# Substitutions in an antibody Fv modelled against a T9SS sorting domain protein

The target was a T9SS type A sorting domain-containing protein from a Flavobacteriales bacterium.

Target sequence: MLKRSQDNVTLKLKQTERFLLYRVSGSAARPLRFDLINLDGKKVRSIDLLYGNEFVIPVLGLEKGEYLYAFNSIKGLLQTGVITL

Starting Fv, numbered sequentially along each chain: VH: EVQLVESGGDLVKPGGSLKLSCAASGFTFSSYNMSWVRQTPDKRLEWVATIRSDGSKKYYPDTVKGRFTISRDNAKNTLYLQMSSLKSEDTAMYYCTRRYKTSKLIILQFAYWGQGTSVTVSS VL: NIMMTQSPSSLAVSAGEKVTMNCKSSQSLSYYNNNPNLVAWYQQKPGQSPKLLIYWASNRFSGVPDRFTGSGSGTDFTLTISSVQTEDLAVYYCHQLDDDAQHTFGGGTKLEIK

In silico complex, binder last:
């Protein structure tokens, strides 16, 4: 989905009951940002990553169901997808 | 095959009320958020209402908030729009819409549209 | 409230020509505010209901021909038709969904084939 030629990253997900753990591989312009968006279109979590290779996104207290996620660099959108909590 | 069939459009006087229906078939209705979108005579498109799949939340633009109520009956596979305090500005073709959804992709915009039902508010 | 302004309001071209139309949002729809650019493009042929062409600014919906390309981010979005066909006669609308669950359409661009 990403159209920006300078950023080259991949995400690997590890999901637990209380967290989404996304490991970032590759390089992109920092800060990186992860947004979790409910099906009404509202952002319910937003996490910036200045350093390191791993997003830790708390999900305790969120309604069960499907969510969209968006992964960005400062240059733009890198990846989106669907996650079930 | 996904089908959305709107009905209930009519000619009404200003200040009147009208209830639109949308009969849905070809999919599991209770799994989808549903919306109404209208097209006015000048061909502008305006979103009117959205309701969650389980009916737990409803959203409206300010132009209709307080006058229109979206609802659904998941047992009957039917979406409704109750309109009251109608104004001439509410004259439009009213469309029922549904999202596209698979296990890997959810599109939050209006992927499937019915044929529309026409509402005219005139004295 | 986010406004979507389309330009031009109409245009006429010959079959086979390239067409570009624009949509500008009143607020940024990128990275920090409105990701993942929940912008769509719709086609409405005469006498028909609107049809989804492009979702999330740049992705073609199922069955949409390759000649339709969406691009842009932030405030500026484009729809390009690389080689217009006679069946592309339609009004084209851009659309956005914001963080407050509000949907807004642009005013439309009417495409005519000479």
């Amino acid at each position: 989905m990403l159209k920006r030629s300078q950023d080259n990253v991949t995400l690997k997900l590890k999901q637990t009951e209380r967290f989404l753990l996304y490991r970032v591989s590759g390089s992109a312009a920092r800060p990186l940002r992860f947004d979790l968006i409910n099906l009404d279109g509202k952002k319910v979590r937003s996490i910036d990553l200045l350093y390191g290779n791993e997003f830790v996104i708390p999900v305790l207290g969120l309604e069960k169901g499907e969510y969209l996620y968006a992964f960005n660099s400062i240059k733009g959108l890198l990846q989106t997808g669907v996650i079930t909590l | 095959e996904v089908q959305l069939v709107e009905s209930g459009g009519d000619l009404v006087k200003p200040g009147g009320s009208l209830k639109l229906s949308c009969a849905a078939s070809g999919f599991t209705f209770s799994s989808y958020n549903m919306s109404w979108v209208r097209q006015t005579p000048d061909k502008r498109l305006e979103w009117v209402a959205t309701i969650r799949s389980d009916g737990s939340k409803k959203y409206y633009p300010d132009t209709v908030k307080g006058r229109f109520t979206i609802s659904r009956d998941n047992a009957k596979n039917t979406l409704y729009l109750q309109m009251s305090s109608l104004k001439s500005e509410d004259t439009a073709m009213y469309y029922c819409t549904r999202r596209y959804k698979t296990s890997k992709l959810i599109i939050l915009q209006f992927a499937y549209w019915g044929q529309g039902t026409s509402v005219t508010v005139s004295s | 409230n986010i406004m979507m302004t389309q330009s031009p309001s109409s245009l006429a071209v010959s079959a086979g020509e390239k067409v570009t139309m624009n949509c500008k949002s009143s607020q940024s729809l990128s990275y920090y505010n409105n990701n993942p650019n929940l912008v769509a493009w719709y086609q409405q042929k005469p006498g028909q209901s609107p049809k989804l062409l492009i979702y999330w600014a740049s992705n073609r919906f199922s069955g949409v021909p390759d000649r339709f390309t969406g691009s842009g981010s932030g405030t500026d979005f484009t729809l390009t038709i690389s080689s217009v066909q006679t069946e592309d006669l339609a009004v084209y609308y851009c659309h956005q969904l914001d963080d407050d669950a509000q949907h807004t359409f642009g005013g439309g661009t009417k495409l005519e084939i000479k």

All structures and changes in binding were computed, and none was confirmed by measurement.

## VH arginine 52 to leucine, VH tyrosine 59 to phenylalanine, VL asparagine 34 to glycine

With these substitutions applied, predicted binding fell far below that of the starting design. VH Arg52 had formed salt bridges with target Asp40 and Glu63, and VH Tyr59 had hydrogen-bonded to the same aspartate. VL Asn34 had only grazed target Lys43. The mutant could not be placed reliably, but losing the polar partners of this acidic patch was a plausible cause.

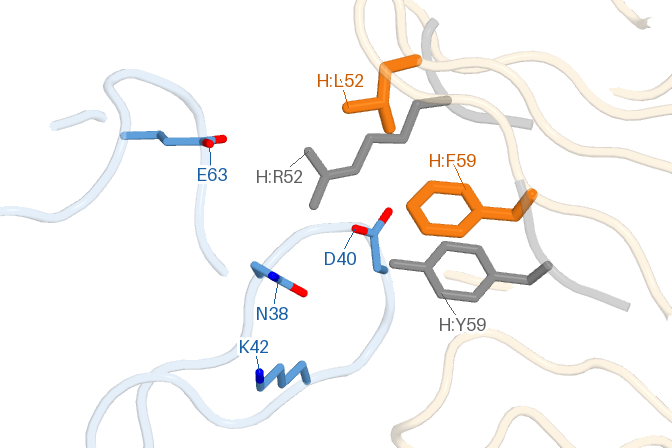
VH arginine 52 to leucine and tyrosine 59 to phenylalanine (old side chains gray, new orange), with target Asp40 and Glu63 (blue). Each close-up shows one of several predicted models, with close polar atoms joined by dashes; the text goes by what most predictions agree on, which may be fewer bonds.

## VL proline 36 to phenylalanine, VL alanine 101 to tryptophan

This pair was predicted to be detrimental to binding. VL Pro36 had rested against target Ile37 and Leu77, while VL Ala101 lay at the edge of target Asp40. No dependable pose emerged. Added bulk or lost proline rigidity may have disturbed the loops.

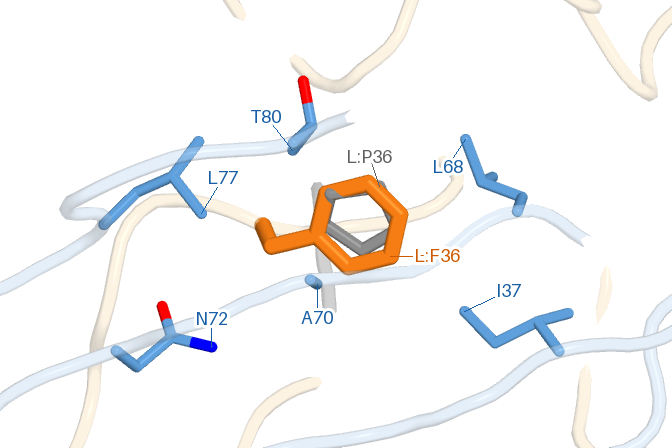
VL proline 36 to phenylalanine, with target Ile37 and Leu77.

## VL tyrosine 31 to glycine

Binding was computed for glycine at VL 31, which neither helped nor hurt appreciably. The tyrosine had hydrogen-bonded to the backbone of target Pro31 and Arg33 and packed against target Arg33, Asn72, Ser73 and Ile74. Glycine kept almost none of this, although a new backbone hydrogen bond from VL Tyr32 to target Arg33 may have compensated. The substitution was not retained.

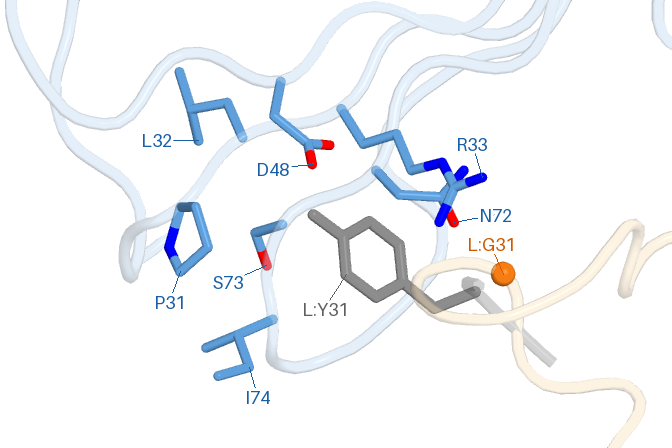
VL tyrosine 31 to glycine, with target Pro31, Arg33 and Asn72.

## VH leucine 108 to glycine, VL serine 58 to arginine

With both substitutions applied, predicted binding was greatly reduced, and the pose was uncertain. VH Leu108 had covered target Leu39 and Leu68, whereas VL Ser58 had no consistent contact. Lost hydrophobic packing was the likelier cause, though it was not isolated.

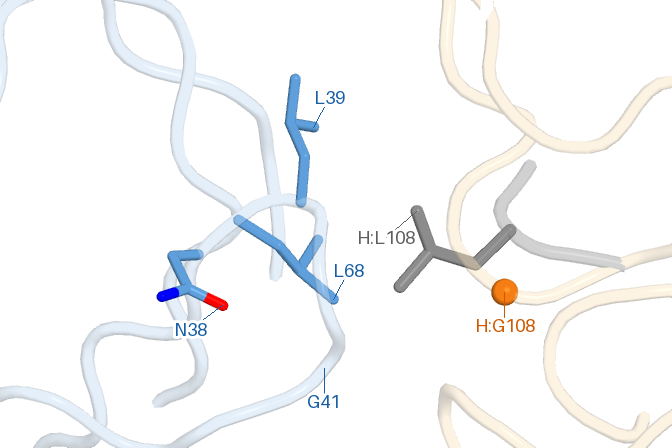
VH leucine 108 to glycine, with target Leu39 and Leu68.

## VH isoleucine 106 to threonine, VL leucine 97 to valine

These substitutions were expected to be strongly detrimental to binding. VH Ile106 had packed against target Leu39, Glu66, Leu68 and Val82, while VL Leu97 only skimmed target Asp40 and Gly41. No reliable complex was obtained, but a smaller, polar threonine may have suited the largely hydrophobic patch poorly.

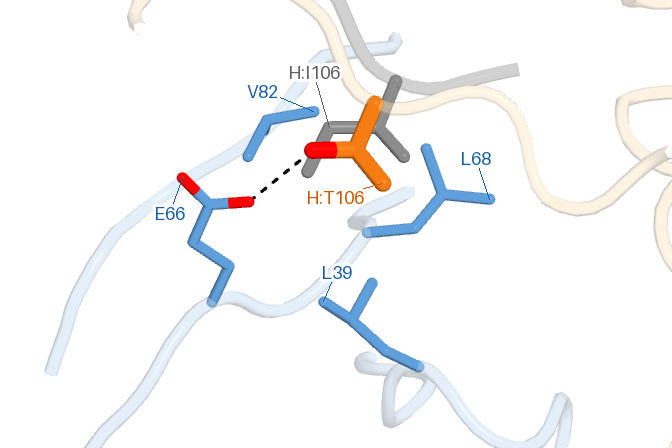
VH isoleucine 106 to threonine, with target Leu39, Leu68 and Val82.

## VH leucine 108 to isoleucine

Binding was modelled for isoleucine at VH 108, which made little difference. Like leucine, it packed against target Leu39 and Leu68, suggesting that this site tolerated altered branching when size and hydrophobicity were preserved. Leucine was kept.

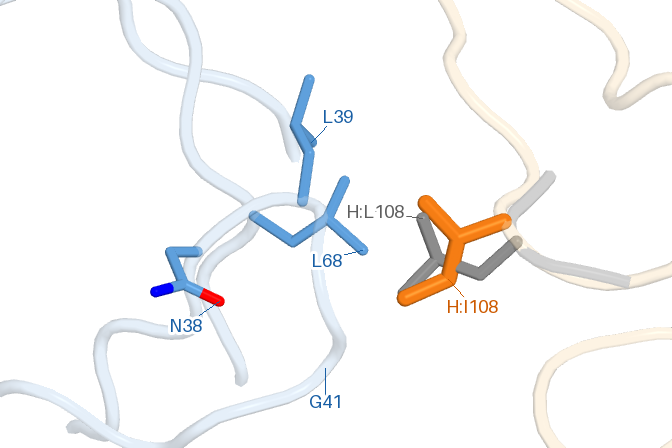
VH leucine 108 to isoleucine, with target Leu39 and Leu68.

## VL tyrosine 31 to isoleucine

With isoleucine at VL 31, predicted binding was enhanced. It gave up the tyrosine's hydrogen bonds but still packed against target Arg33 and Asn72, and its backbone hydrogen-bonded to target Lys43. Since glycine had been tolerated, the ring appeared dispensable, and a compact side chain may have preserved packing while letting the loop settle. This mutant became the best design so far.

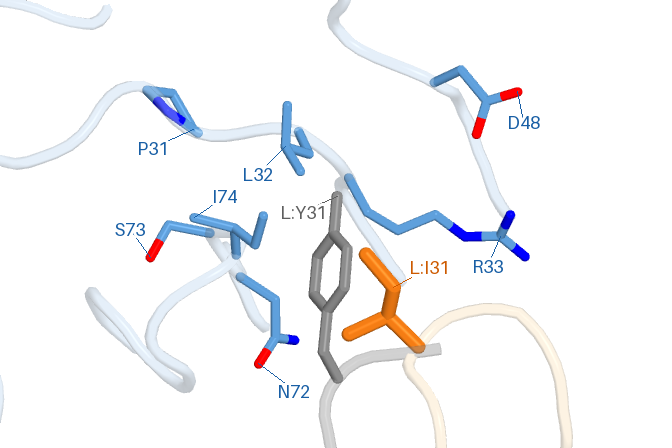
VL tyrosine 31 to isoleucine, with target Arg33 and Asn72.

## VL tyrosine 55 to arginine

Relative to the best design so far, arginine at VL 55 was predicted to be highly detrimental to binding. This framework tyrosine had only brushed target Leu2, and the mutant gave no trustworthy pose. The contacts did not explain the loss.

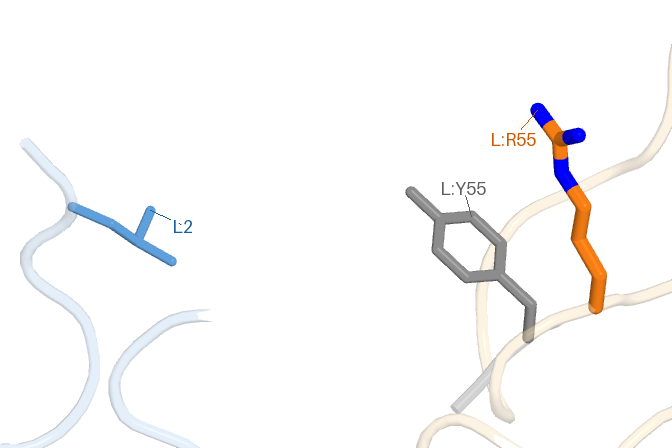
VL tyrosine 55 to arginine, with target Leu2.

## VH serine 103 to glycine, VL asparagine 37 to leucine

Binding was computed for this pair, which left it about unchanged. Both original residues had made only marginal contacts. In a shifted pose, VL Leu37 packed against target Ala70 and Thr80, and VL Pro36 against target Leu77. Lost contacts with target Leu68, Asn72 and Lys43 may have offset these gains. Neither substitution was kept.

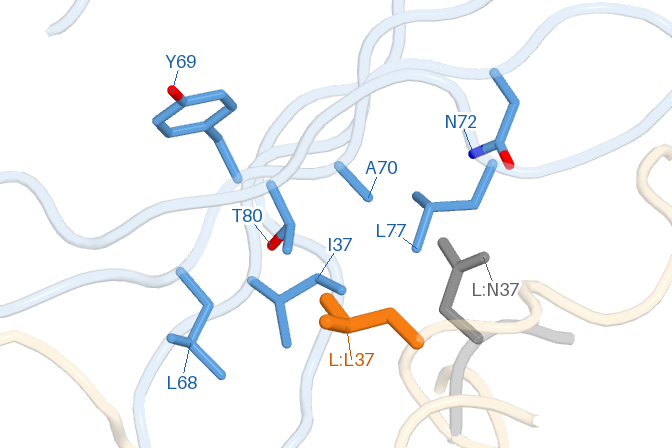
VL asparagine 37 to leucine, with target Ala70, Leu77 and Thr80.

## VL asparagine 35 to aspartate

With aspartate at VL 35, predicted binding was reduced. In the best design so far, the asparagine hydrogen-bonded to the backbone of target Gly41 and packed against target Lys43. Aspartate formed a salt bridge with that lysine but lay close to target Asp35, and VL Ile31 and Asn34 lost contacts. Charge repulsion probably outweighed the new bridge.

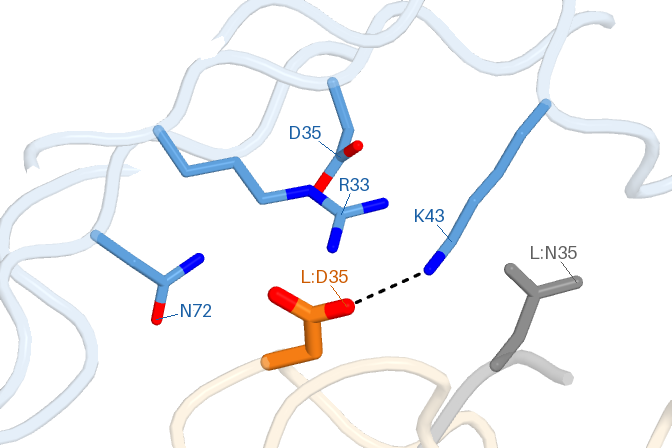
VL asparagine 35 to aspartate, with target Asp35 and Lys43 and the old binder overlaid on the new pose.

## VH arginine 52 to glutamate, VH isoleucine 106 to leucine, VL tyrosine 32 to arginine

This combination was expected to be severely detrimental to binding, and its pose was unresolved. Glutamate would face target Asp40 and Glu63, formerly the salt-bridge partners of VH Arg52, while VL Arg32 replaced a ring lying against target Arg33. Either repulsion could have contributed, as could altered packing at VH 106.

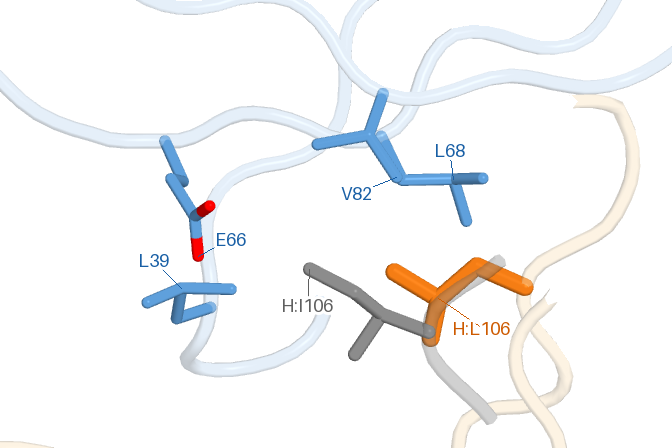
VH isoleucine 106 to leucine, with target Leu39, Leu68 and Val82.

## VL aspartate 98 to lysine

Binding was modelled for lysine at VL 98, which hurt it. A glancing contact with target Gly41 became one with target Asp40, and the pose moved. VL Ala101 gained a backbone hydrogen bond to that aspartate, but VH Ile106, VL Ile31 and VL Asn34 lost contacts with target Leu68, Arg33 and Lys43, respectively. The cost therefore seemed indirect.

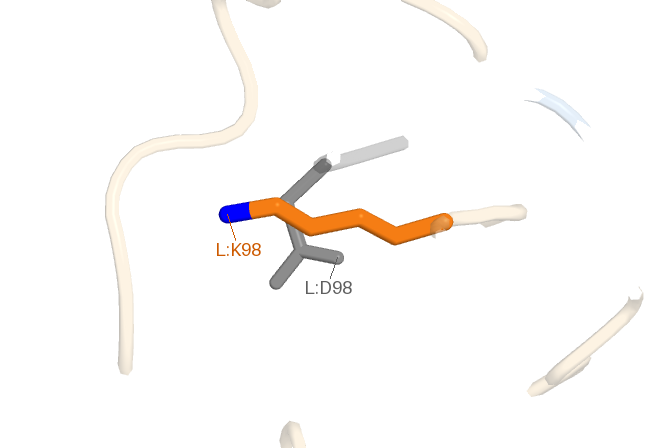
VL aspartate 98 to lysine, with no target residue near enough to draw.

## VH tyrosine 59 to lysine, VL asparagine 34 to glutamate, VL aspartate 98 to tyrosine

With these substitutions applied, predicted binding was weakened. VL Glu34 kept the backbone hydrogen bond to target Lys43, and VL Tyr98 made no lasting contact. In the shifted pose, target Asp40 lost its contacts with VH 59 and VH Arg52 and lay near the like-charged VL Asp100. This poorer setting for the carboxylate, together with lost packing elsewhere, may have explained the decline.

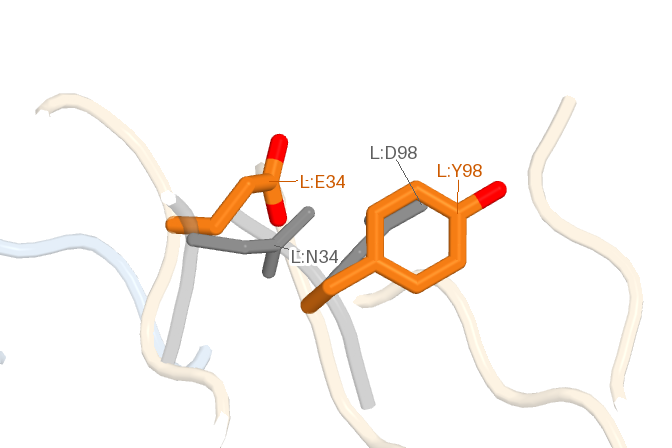
VL asparagine 34 to glutamate and aspartate 98 to tyrosine, with no target residue near enough to draw.

## VH arginine 52 to serine, VH leucine 108 to tryptophan, VL asparagine 35 to tyrosine

This set was predicted to be very detrimental to binding and yielded no credible pose. Serine could not replace the salt bridges to target Asp40 and Glu63. The large rings may also have crowded target Leu39 and Leu68 at VH 108, or target Gly41 and Lys43 at VL 35.

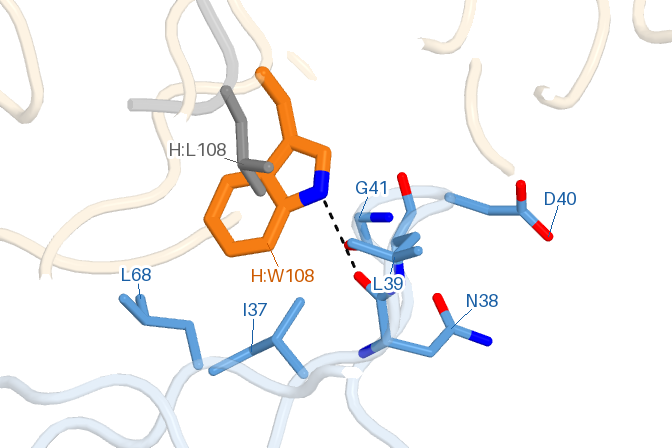
VH leucine 108 to tryptophan, with target Leu39 and Leu68.

## VH asparagine 33 to histidine, VL asparagine 34 to glycine, VL asparagine 37 to tyrosine

Binding was computed for these substitutions, which together helped it. Where the asparagines had scarcely reached the surface, VH His33 packed against target Leu39 and hydrogen-bonded to target Asp40, while VL Tyr37 lay across target Ile37, Ala70, Asn72 and Leu77 and hydrogen-bonded to target Asp35. VL Gly34 preserved the backbone bond to target Lys43. Rings combining packing with a polar group appeared to suit both sites, although their effects were not separated. All three substitutions were carried forward.

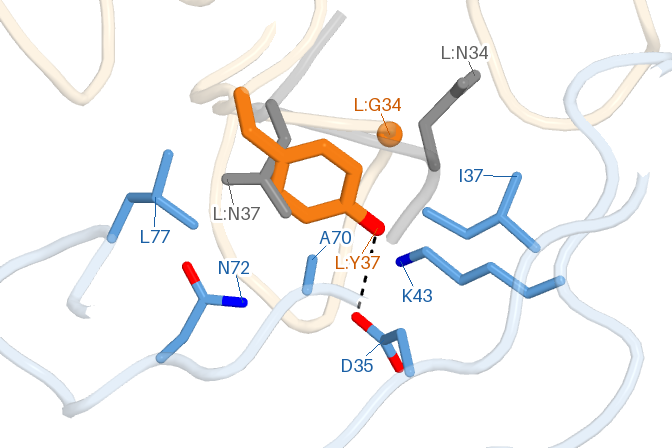
VL asparagine 37 to tyrosine and asparagine 34 to glycine, with target Asp35, Ile37 and Lys43.

## VH arginine 99 to tryptophan

With tryptophan at VH 99, predicted binding was reduced. Arginine had hydrogen-bonded to the backbone of target Leu39, whereas tryptophan only packed against that residue. Packing apparently did not replace the polar bond.

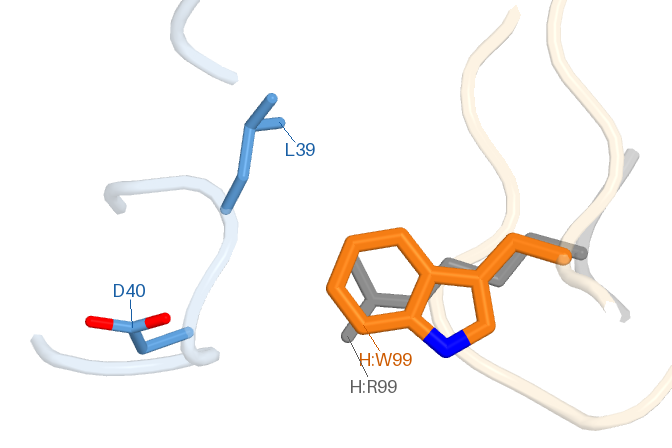
VH arginine 99 to tryptophan, with target Leu39 and Asp40.

## VH leucine 105 to tyrosine, VH isoleucine 106 to valine

This pair was expected to be strongly detrimental to binding. VH 105 remained marginal to target Val82. The shorter VH Val106 kept target Leu39 but no longer packed against target Glu66, Leu68 or Val82. That loss was the likelier cause, despite new packing between VL Asp99 and target Lys43.

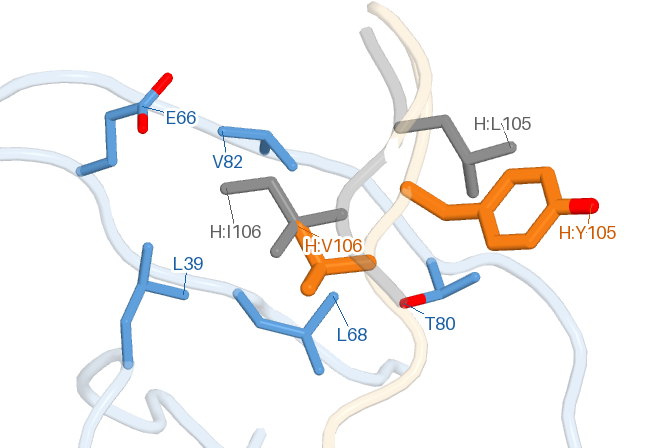
VH isoleucine 106 to valine and leucine 105 to tyrosine, with target Leu39, Leu68 and Val82.

## VL leucine 38 to phenylalanine, VL alanine 57 to valine

Binding was modelled for this pair, which improved it. VL Leu38 had made no consistent contact, but phenylalanine reached target Ile37, Gly41 and Leu68, and VL Tyr37 gained packing against target Asp35. VL 57 still lacked a stable contact, so the ring was the probable, though unproven, source of the gain. Both substitutions were retained.

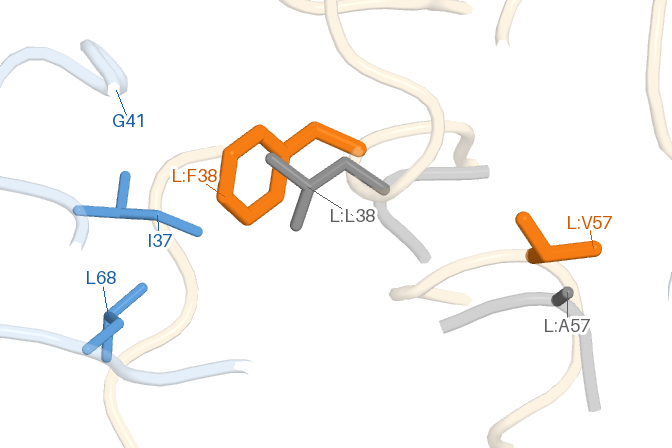
VL leucine 38 to phenylalanine and alanine 57 to valine, with target Ile37, Gly41 and Leu68.

## Final design and target preferences

The last mutant was the best overall, with a confidently modelled interface and far better predicted binding than the start. It carried VH His33 and VL Ile31, Gly34, Tyr37, Phe38 and Val57.

Final Fv: VH: EVQLVESGGDLVKPGGSLKLSCAASGFTFSSYHMSWVRQTPDKRLEWVATIRSDGSKKYYPDTVKGRFTISRDNAKNTLYLQMSSLKSEDTAMYYCTRRYKTSKLIILQFAYWGQGTSVTVSS VL: NIMMTQSPSSLAVSAGEKVTMNCKSSQSLSIYNGNPYFVAWYQQKPGQSPKLLIYWVSNRFSGVPDRFTGSGSGTDFTLTISSVQTEDLAVYYCHQLDDDAQHTFGGGTKLEIK

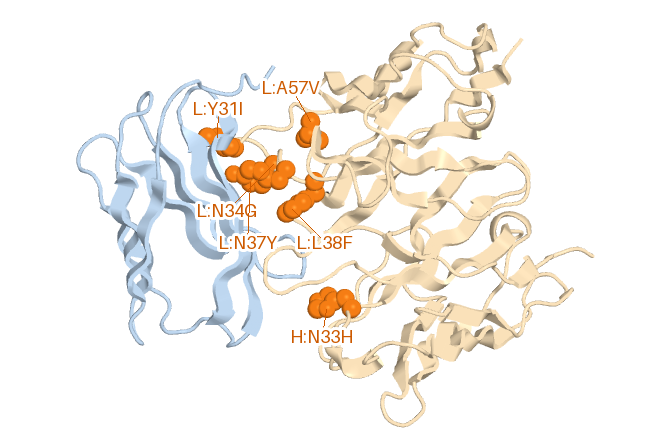
The final complex, with the target pale blue, the binder pale orange and the substituted side chains as orange spheres.

The predictions favored hydrophobic cover around target Leu39 and Leu68, supplied by isoleucine at VH 106, leucine or isoleucine at VH 108 and phenylalanine at VL 38. Nearby they favored polar partners: VH Arg52 for target Asp40 and Glu63, VH Tyr59 for target Asp40, and VH Arg99 for the backbone of target Leu39. VH His33 ended up only packing against that leucine. VH Lys101, paired with target Glu66, and VL Trp56, against target Ala70, Leu77 and Thr80, were never varied.

In the first VL binding loop, the models preferred a compact hydrophobic residue at 31, backbone hydrogen bonds to target Lys43, neutral asparagine at 35, and a tyrosine at 37 that covered the target's strands while hydrogen-bonding to target Asp35 and Asn72.

They disfavored negative charge beside target Asp35, tryptophan at VH 99, arginine at VL 55 and lysine at VL 98. Mutants that replaced VH Arg52 or Ile106, or greatly changed the size of VH 108, were all predicted to bind far worse, although each also carried other substitutions.